Interviewer: What surface of the target does the binder cover?

Designer: A mostly helical patch, with adjoining loops, on an XRE family transcriptional regulator from Pseudoalteromonas. Every structure and verdict on binding here is computed, with no experiment behind it.

Interviewer: The target's sequence is: MTDQEKKFEHMSIEDISSGLSANDVQFSDIAAAKGCSVSHVYNVAAGNSTSKHIATAICLSLGKTLTSVFGDKYTTRKKRGPKNREIRRQQIADAIKQGKPVPVPRMDHM

The starting binder, a 63-residue minibinder, is: SENEEMERATAGIIRFARRNGISFITAALVAIRIMTENDGKKSWREIYKLVIRELRRILRARQ

Modelled complex:
């Protein structure tokens, strides 16, 4: 196992399922408490959907941190509007002044 | 940040449950109920305090 896999990888759905079973937790338990479908809980566990509430419940059920279960999925800051545009404008201006290619932008929601 | 507060709240609930012999599923079910009831209304720090208060109530009821 490499540090990169451990540091930034979402736990597999198999590992999450095994951990929950070891603690006598079913996805249906979480779904009932939240008031949502079992499929939705499964999809959050699998990384196919995003829910801070369900992700927190999965981590609590495992006795593990959000980072250890979901990697950096929940570390992304909320989208930033005009402030992020100003930072981007400065990056573009600096690149033009230096005669260098404009840096690749970060994802829009960051 | 909100995500740092979320991480701290999660870790704090785990620590409290472990120290007091509360199953992780009980802690998780209490937490998701409180989060759902207060969706968009309270900070993670406030959610944490409400969860701990409820877990303390459960402990007292077992005595």
């Amino acid at each position: 196992m490499t540090d990169q896999e451990k540091k930034f990888e979402h736990m597999s759905i198999e590992d999450i399922s095994s951990g929950l079973s070891a603690n006598d937790v079913q996805f249906s338990d979480i779904a009932a408490a939240k008031g949502c479908s079992v499929s939705h809980v499964y999809n959050v566990a699998a990384g196919n959907s995003t829910s801070k509430h369900i992700a927190t419940a999965i981590c609590l059920s495992l006795g593990k941190t959000l980072t250890s279960v979901f990697g950096d999925k929940y570390t992304t800051r909320k989208k930033r509007g005009p402030k992020n545009r100003e930072i981007r404008r400065q990056q573009i201006a600096d690149a033009i002044k230096q005669g260098k290619p404009v840096p690749v932008p970060r994802m829009d929601h960051m | 940040s909100e995500n740092e507060e979320m991480e701290r709240a999660t870790a704090g609930i785990i620590r409290f449950a472990r120290r007091n012999g509360i199953s992780f599923i009980t802690a998780a079910l209490v937490a998701i109920r409180i989060m759902t009831e207060n969706d968009g209304k309270k900070s993670w720090r406030e959610i944490y305090k409400l969860v701990i208060r409820e877990l303390r109530r459960i402990l007292r009821a077992r005595q």

How do they meet?

Designer: The binder's first helix runs over the target's Lys52, Leu60, Leu66 and Tyr74, and its second over Val25, Ala33, Lys34, His53 and Ala57. Substitutions are always in the binder, and the residues they touch are the target's.

Interviewer: The first step changes glutamate 7 to glycine, phenylalanine 24 to tryptophan and leucine 29 to alanine. Phe24 rests on Ser61 and Gly63, while the other two only graze the target. What happens to the predicted interaction?

Designer: It loosens greatly. The tryptophan reaches Asn23, but Ala29 makes no steady contact, the pose shifts, and the binder's Asn3 loses Lys52 and Tyr74. No single substitution can be blamed.

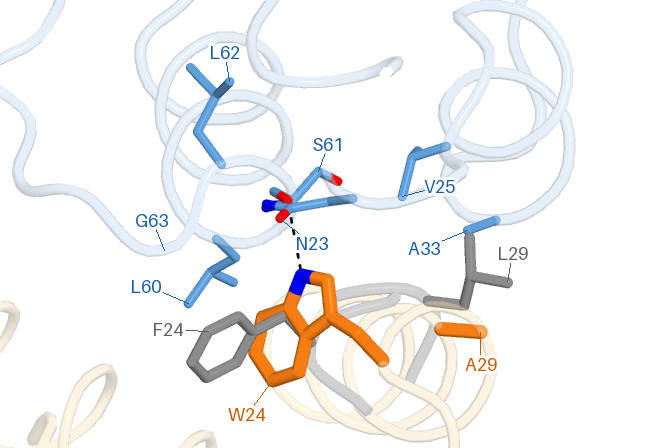
Phenylalanine 24 to tryptophan and leucine 29 to alanine near Asn23, Ala33 and Ser61, with old side chains gray, new ones orange and target residues blue. Only one of the repeated predictions is pictured each time, with dashes for its possible hydrogen bonds; some don't hold up in repeat predictions, and the text doesn't count them.

Interviewer: Next are isoleucine 25 to valine, isoleucine 32 to leucine and leucine 55 to phenylalanine. Position 25 touches the target's Val25, position 32 touches Ala33, Lys34 and Ala57, and position 55 has no steady contact. Is this a stronger predicted binder?

Designer: Yes, stronger, and it becomes the current lead. Leu32 adds Ile30 and His53, while the other two positions' contacts are unchanged. This step alone cannot assign the credit.

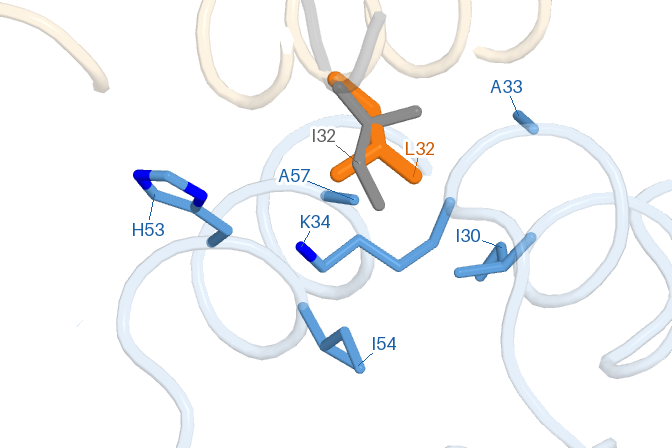
Isoleucine 32 to leucine among Ile30, Ala33, Lys34, His53 and Ala57.

Interviewer: Alanine 28 sits against Ala57, Leu60 and Ser61. Any predicted benefit from alanine 28 to lysine?

Designer: None, it's a severe liability. No reliable binding pose emerges, probably because a long, charged side chain cannot fit this close, largely nonpolar spot.

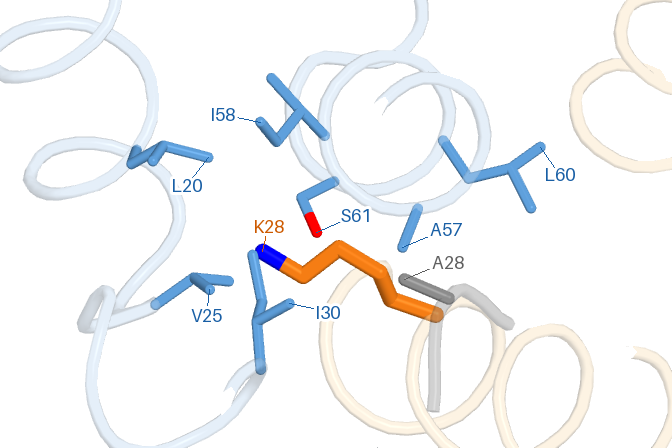
Alanine 28 to lysine, overlaid on the earlier pose near Ala57, Leu60 and Ser61.

Interviewer: Leu32 lies among Ile30, Ala33, Lys34, His53 and Ala57. Is binding expected to improve with leucine 32 to phenylalanine?

Designer: No, it is far worse, with no trustworthy placement on the target. The rigid ring is likely too bulky for the space.

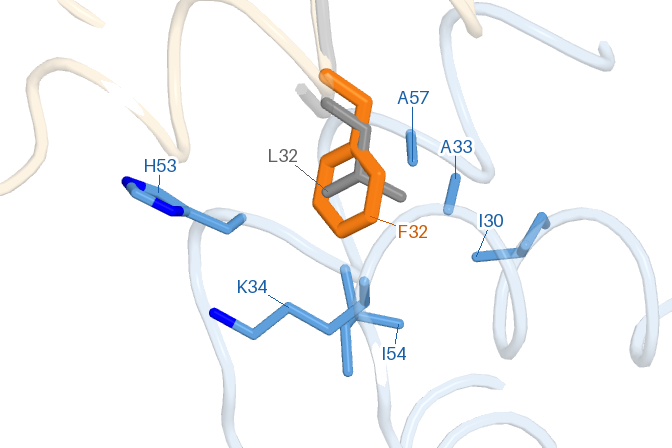
Leucine 32 to phenylalanine beside Ile30, Ala33, His53 and Ala57.

Interviewer: At that same site, what does leucine 32 to isoleucine do to the modelled interaction?

Designer: Nothing notable, so leucine stays. Isoleucine gives up Ile30 and His53 at no evident cost, which suggests those contacts alone don't explain the second step's gain.

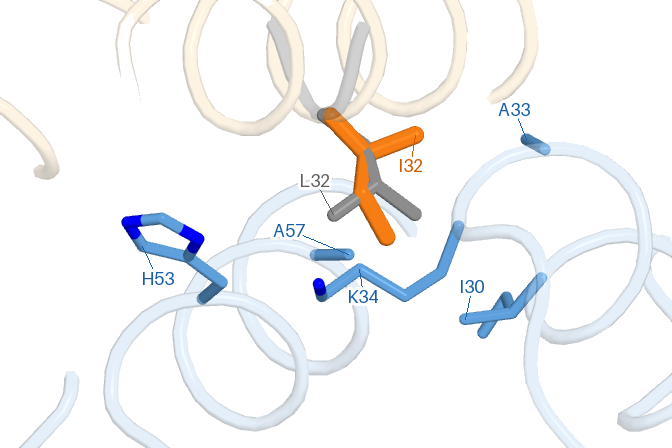
Leucine 32 to isoleucine near Ile30, Ala33, Lys34, His53 and Ala57.

Interviewer: Ala27 just brushes Leu60. Does alanine 27 to isoleucine make a stronger predicted binder?

Designer: No, a far weaker one. Isoleucine presses on Leu60, but the binder's Ala28 loses that contact and its Asn3 loses a hydrogen bond to Thr75's backbone. The added bulk may push the binder out of register.

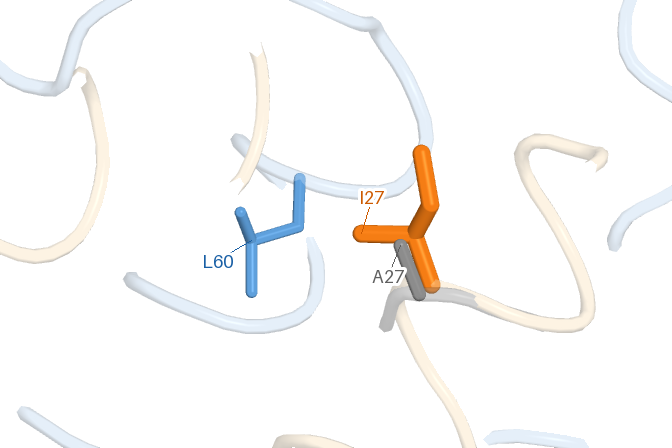
Alanine 27 to isoleucine next to Leu60.

Interviewer: Leu29 lightly touches Asp29, Ile30 and Ala33. Any computed benefit from leucine 29 to phenylalanine?

Designer: Yes, a large one, and this is now the current lead. The ring settles against all three and the target's Val25, apparently covering surface that leucine hardly reached. Elsewhere the binder gains a contact with Asn23, and loses one with Ser61 and a hydrogen bond to Thr67.

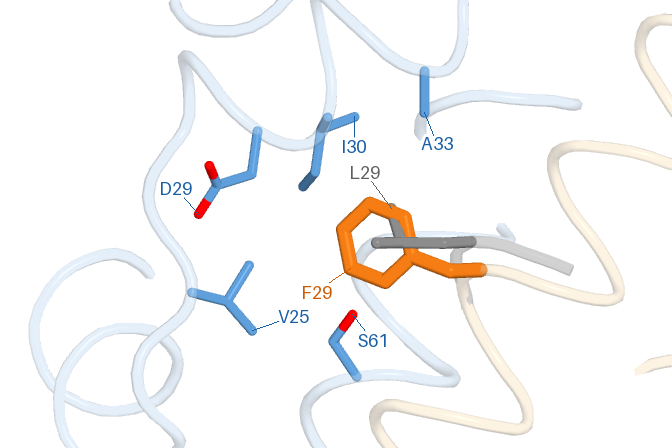
Leucine 29 to phenylalanine by Val25, Asp29, Ile30 and Ala33.

Interviewer: Now isoleucine 14 to leucine, alanine 27 to valine and phenylalanine 29 to tyrosine. Ile14 lies on Leu60, Gly63 and Lys64, Ala27 skims Leu60, and Phe29 covers the patch just described. Is predicted binding better?

Designer: No, much worse, with no dependable pose. Crowding at position 27 would echo the isoleucine result, but the reshaped position 14 or tyrosine's hydroxyl could also be responsible.

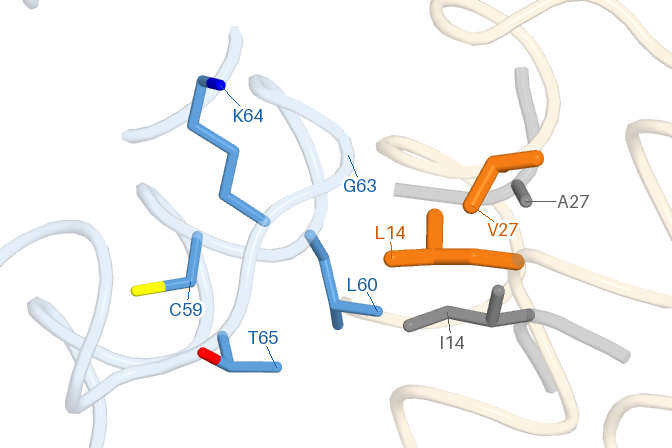
Isoleucine 14 to leucine and alanine 27 to valine around Leu60, Gly63 and Lys64.

Interviewer: Take asparagine 3 to valine, isoleucine 14 to phenylalanine and alanine 28 to tryptophan. Asn3 hydrogen-bonds to Lys52 and the backbone of Tyr74 and Thr75, and the other two flank Leu60. What happens to the modelled interaction?

Designer: It loosens drastically, leaving no credible pose. Valine's side chain cannot make those hydrogen bonds, and two rings may overcrowd Leu60, though the effects can't be separated.

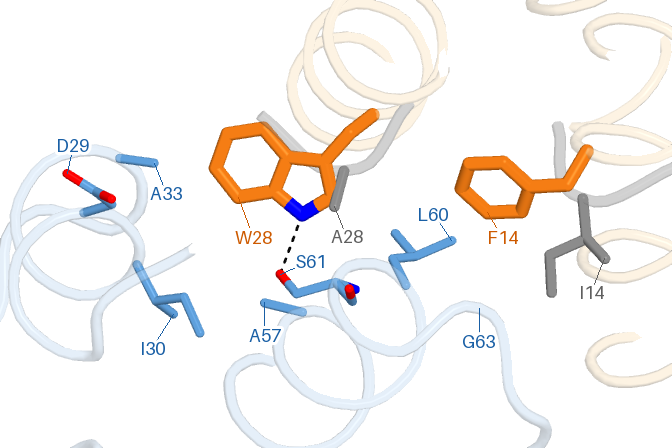
Alanine 28 to tryptophan and isoleucine 14 to phenylalanine around Ala57, Leu60 and Gly63.

Interviewer: What about asparagine 3 to tyrosine, threonine 10 to valine and methionine 35 to isoleucine? Asn3 holds those hydrogen bonds, Thr10 touches Thr56 and Leu60, and Met35 touches His53 and Thr56. Is the variant predicted to be stronger?

Designer: No, far weaker. Tyr3 lies against Tyr74 and Thr75 and bonds to Thr67, but the original hydrogen bonds vanish. Val10 moves to Leu66, and Ile35 keeps methionine's partners. Losing the asparagine's network is a plausible but unproven cause.

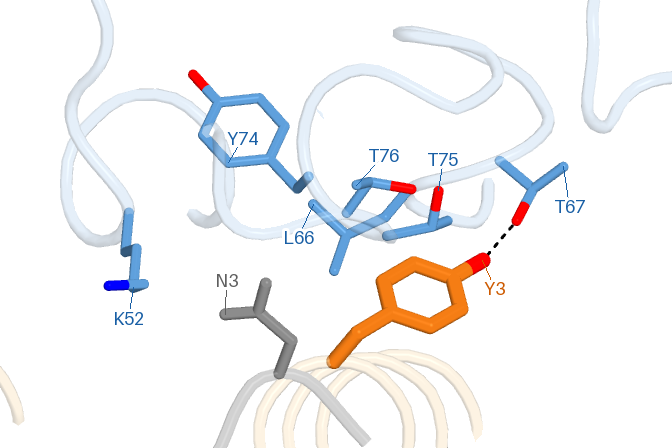
Asparagine 3 to tyrosine near Lys52, Thr67, Tyr74 and Thr75.

Interviewer: Consider glutamate 7 to arginine, alanine 28 to glycine and leucine 32 to phenylalanine. Glu7 rests on Leu66, Ala28 on Leu60 and Ser61, and Leu32 in its site by Ala57. Any predicted benefit?

Designer: None, it's a major liability, and the pose becomes uncertain. Phenylalanine 32 did that alone earlier, so we learn little about the other two.

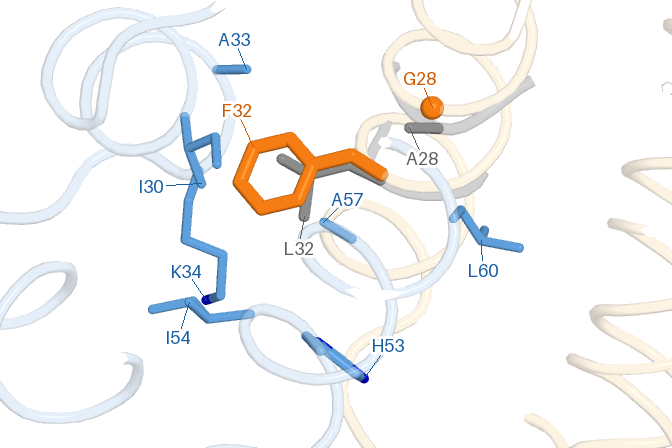
Leucine 32 to phenylalanine and alanine 28 to glycine, overlaid on the earlier pose near Ala33, Ala57 and Leu60.

Interviewer: Is binding expected to be better with leucine 32 to methionine, in that same five-residue site?

Designer: No, worse. Methionine keeps every partner but His53. Isoleucine lost that harmlessly, so contacts don't explain the drop. Methionine's greater flexibility might.

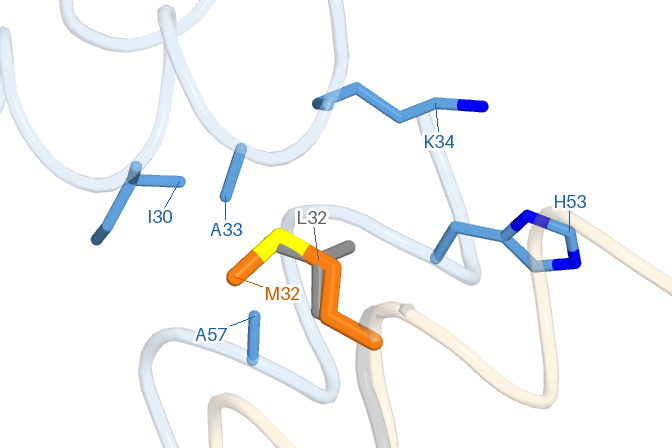
Leucine 32 to methionine among Ile30, Ala33, Lys34, His53 and Ala57.

Interviewer: Trp44, on the binder's third helix, leans on His53 and Thr56. What does tryptophan 44 to glutamate do to the predicted interaction?

Designer: It loosens it. Glutamate scarcely reaches His53, and presumably cannot replace the ring's broad packing surface.

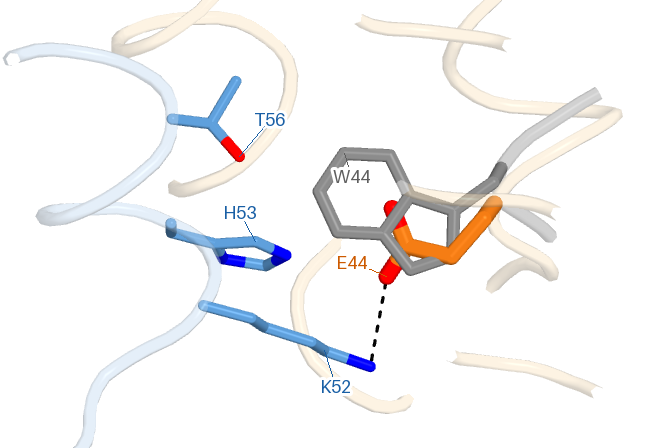
Tryptophan 44 to glutamate near Lys52, His53 and Thr56.

Interviewer: Then serine 1 to histidine, phenylalanine 29 to tryptophan and leucine 32 to isoleucine. Ser1 grazes Thr76, and the other two fill their sites on either side of Ala33. Is this a stronger modelled binder?

Designer: No, much weaker. His1 still only grazes Thr76, Ile32 again drops Ile30 and His53, and Trp29 loses Val25 and Ala33. Isoleucine was tolerated before, so the oversized tryptophan is the likeliest cause, though it isn't isolated.

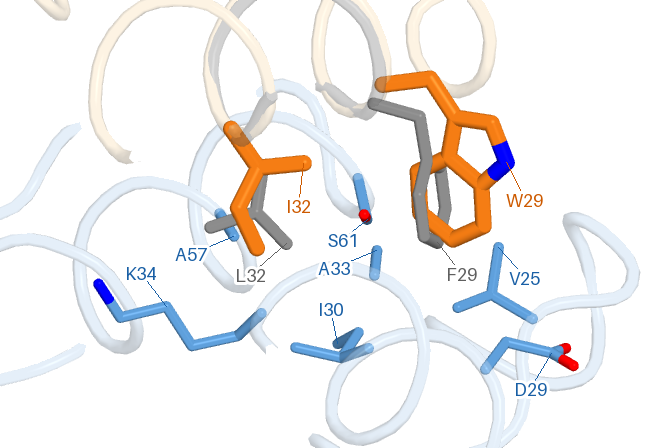
Leucine 32 to isoleucine and phenylalanine 29 to tryptophan near Val25, Asp29, Ile30 and Ala33.

Interviewer: Thr10 contacts Thr56 and Leu60. Any predicted benefit from threonine 10 to valine alone?

Designer: No benefit, no harm, so threonine remains. The similarly shaped valine keeps Thr56 and trades Leu60 for Leu66. The hydroxyl seems dispensable, which points to positions 3 or 35, or the combination, for the earlier loss.

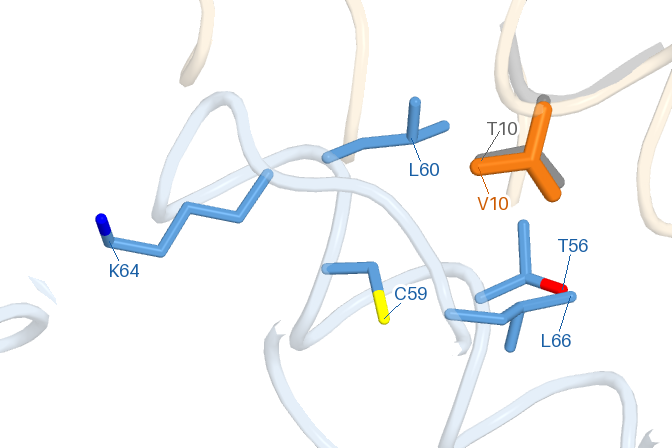
Threonine 10 to valine by Thr56, Leu60 and Leu66.

Interviewer: Glu4 has only a glancing contact with Thr76. Is predicted binding better with glutamate 4 to glutamine?

Designer: No, about the same, and it isn't kept. The contact stays marginal, so charge there probably matters little.

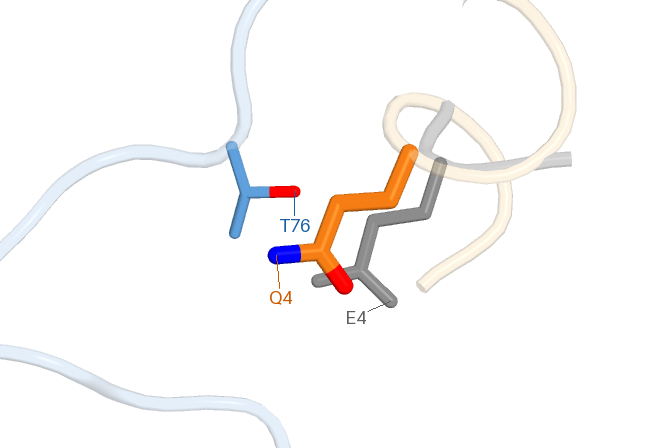
Glutamate 4 to glutamine beside Thr76.

Interviewer: Which design comes out best overall?

Designer: The one with isoleucine 25 to valine, leucine 29 to phenylalanine, isoleucine 32 to leucine and leucine 55 to phenylalanine. Its modelled interface is confident, and its predicted binding far better than the start's.

Its sequence is: SENEEMERATAGIIRFARRNGISFVTAAFVALRIMTENDGKKSWREIYKLVIREFRRILRARQ

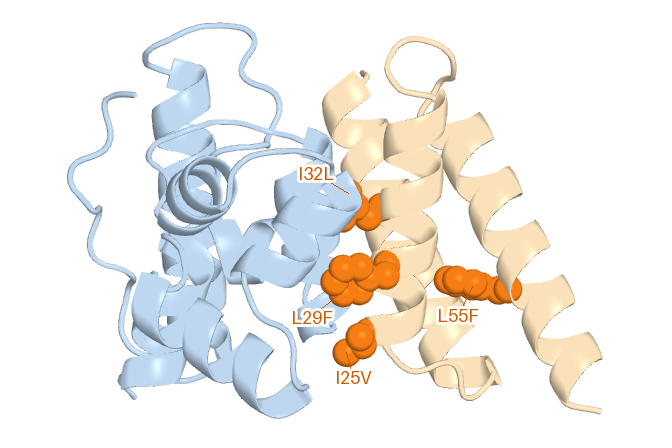
The final complex, with the target pale blue, the binder pale orange and side chains that differ from the start as orange spheres.

Interviewer: So what does this target want from a binder?

Designer: The predictions favor closely fitted nonpolar side chains on the second helix: phenylalanine at 29 over the target's Val25, Ile30 and Ala33, leucine or isoleucine at 32, and small alanines at 27 and 28 beside Leu60. They also favor tryptophan at 44 against His53 and Thr56. Asparagine 3, bonding to Lys52 and the Tyr74 loop, and isoleucine 14 on Leu60 look worth keeping, though neither changes alone. Positions 4 and 10 tolerate conservative swaps. The things to avoid are bulk at 27, lysine at 28, phenylalanine or methionine at 32, glutamate at 44 and, less certainly, anything larger than phenylalanine at 29.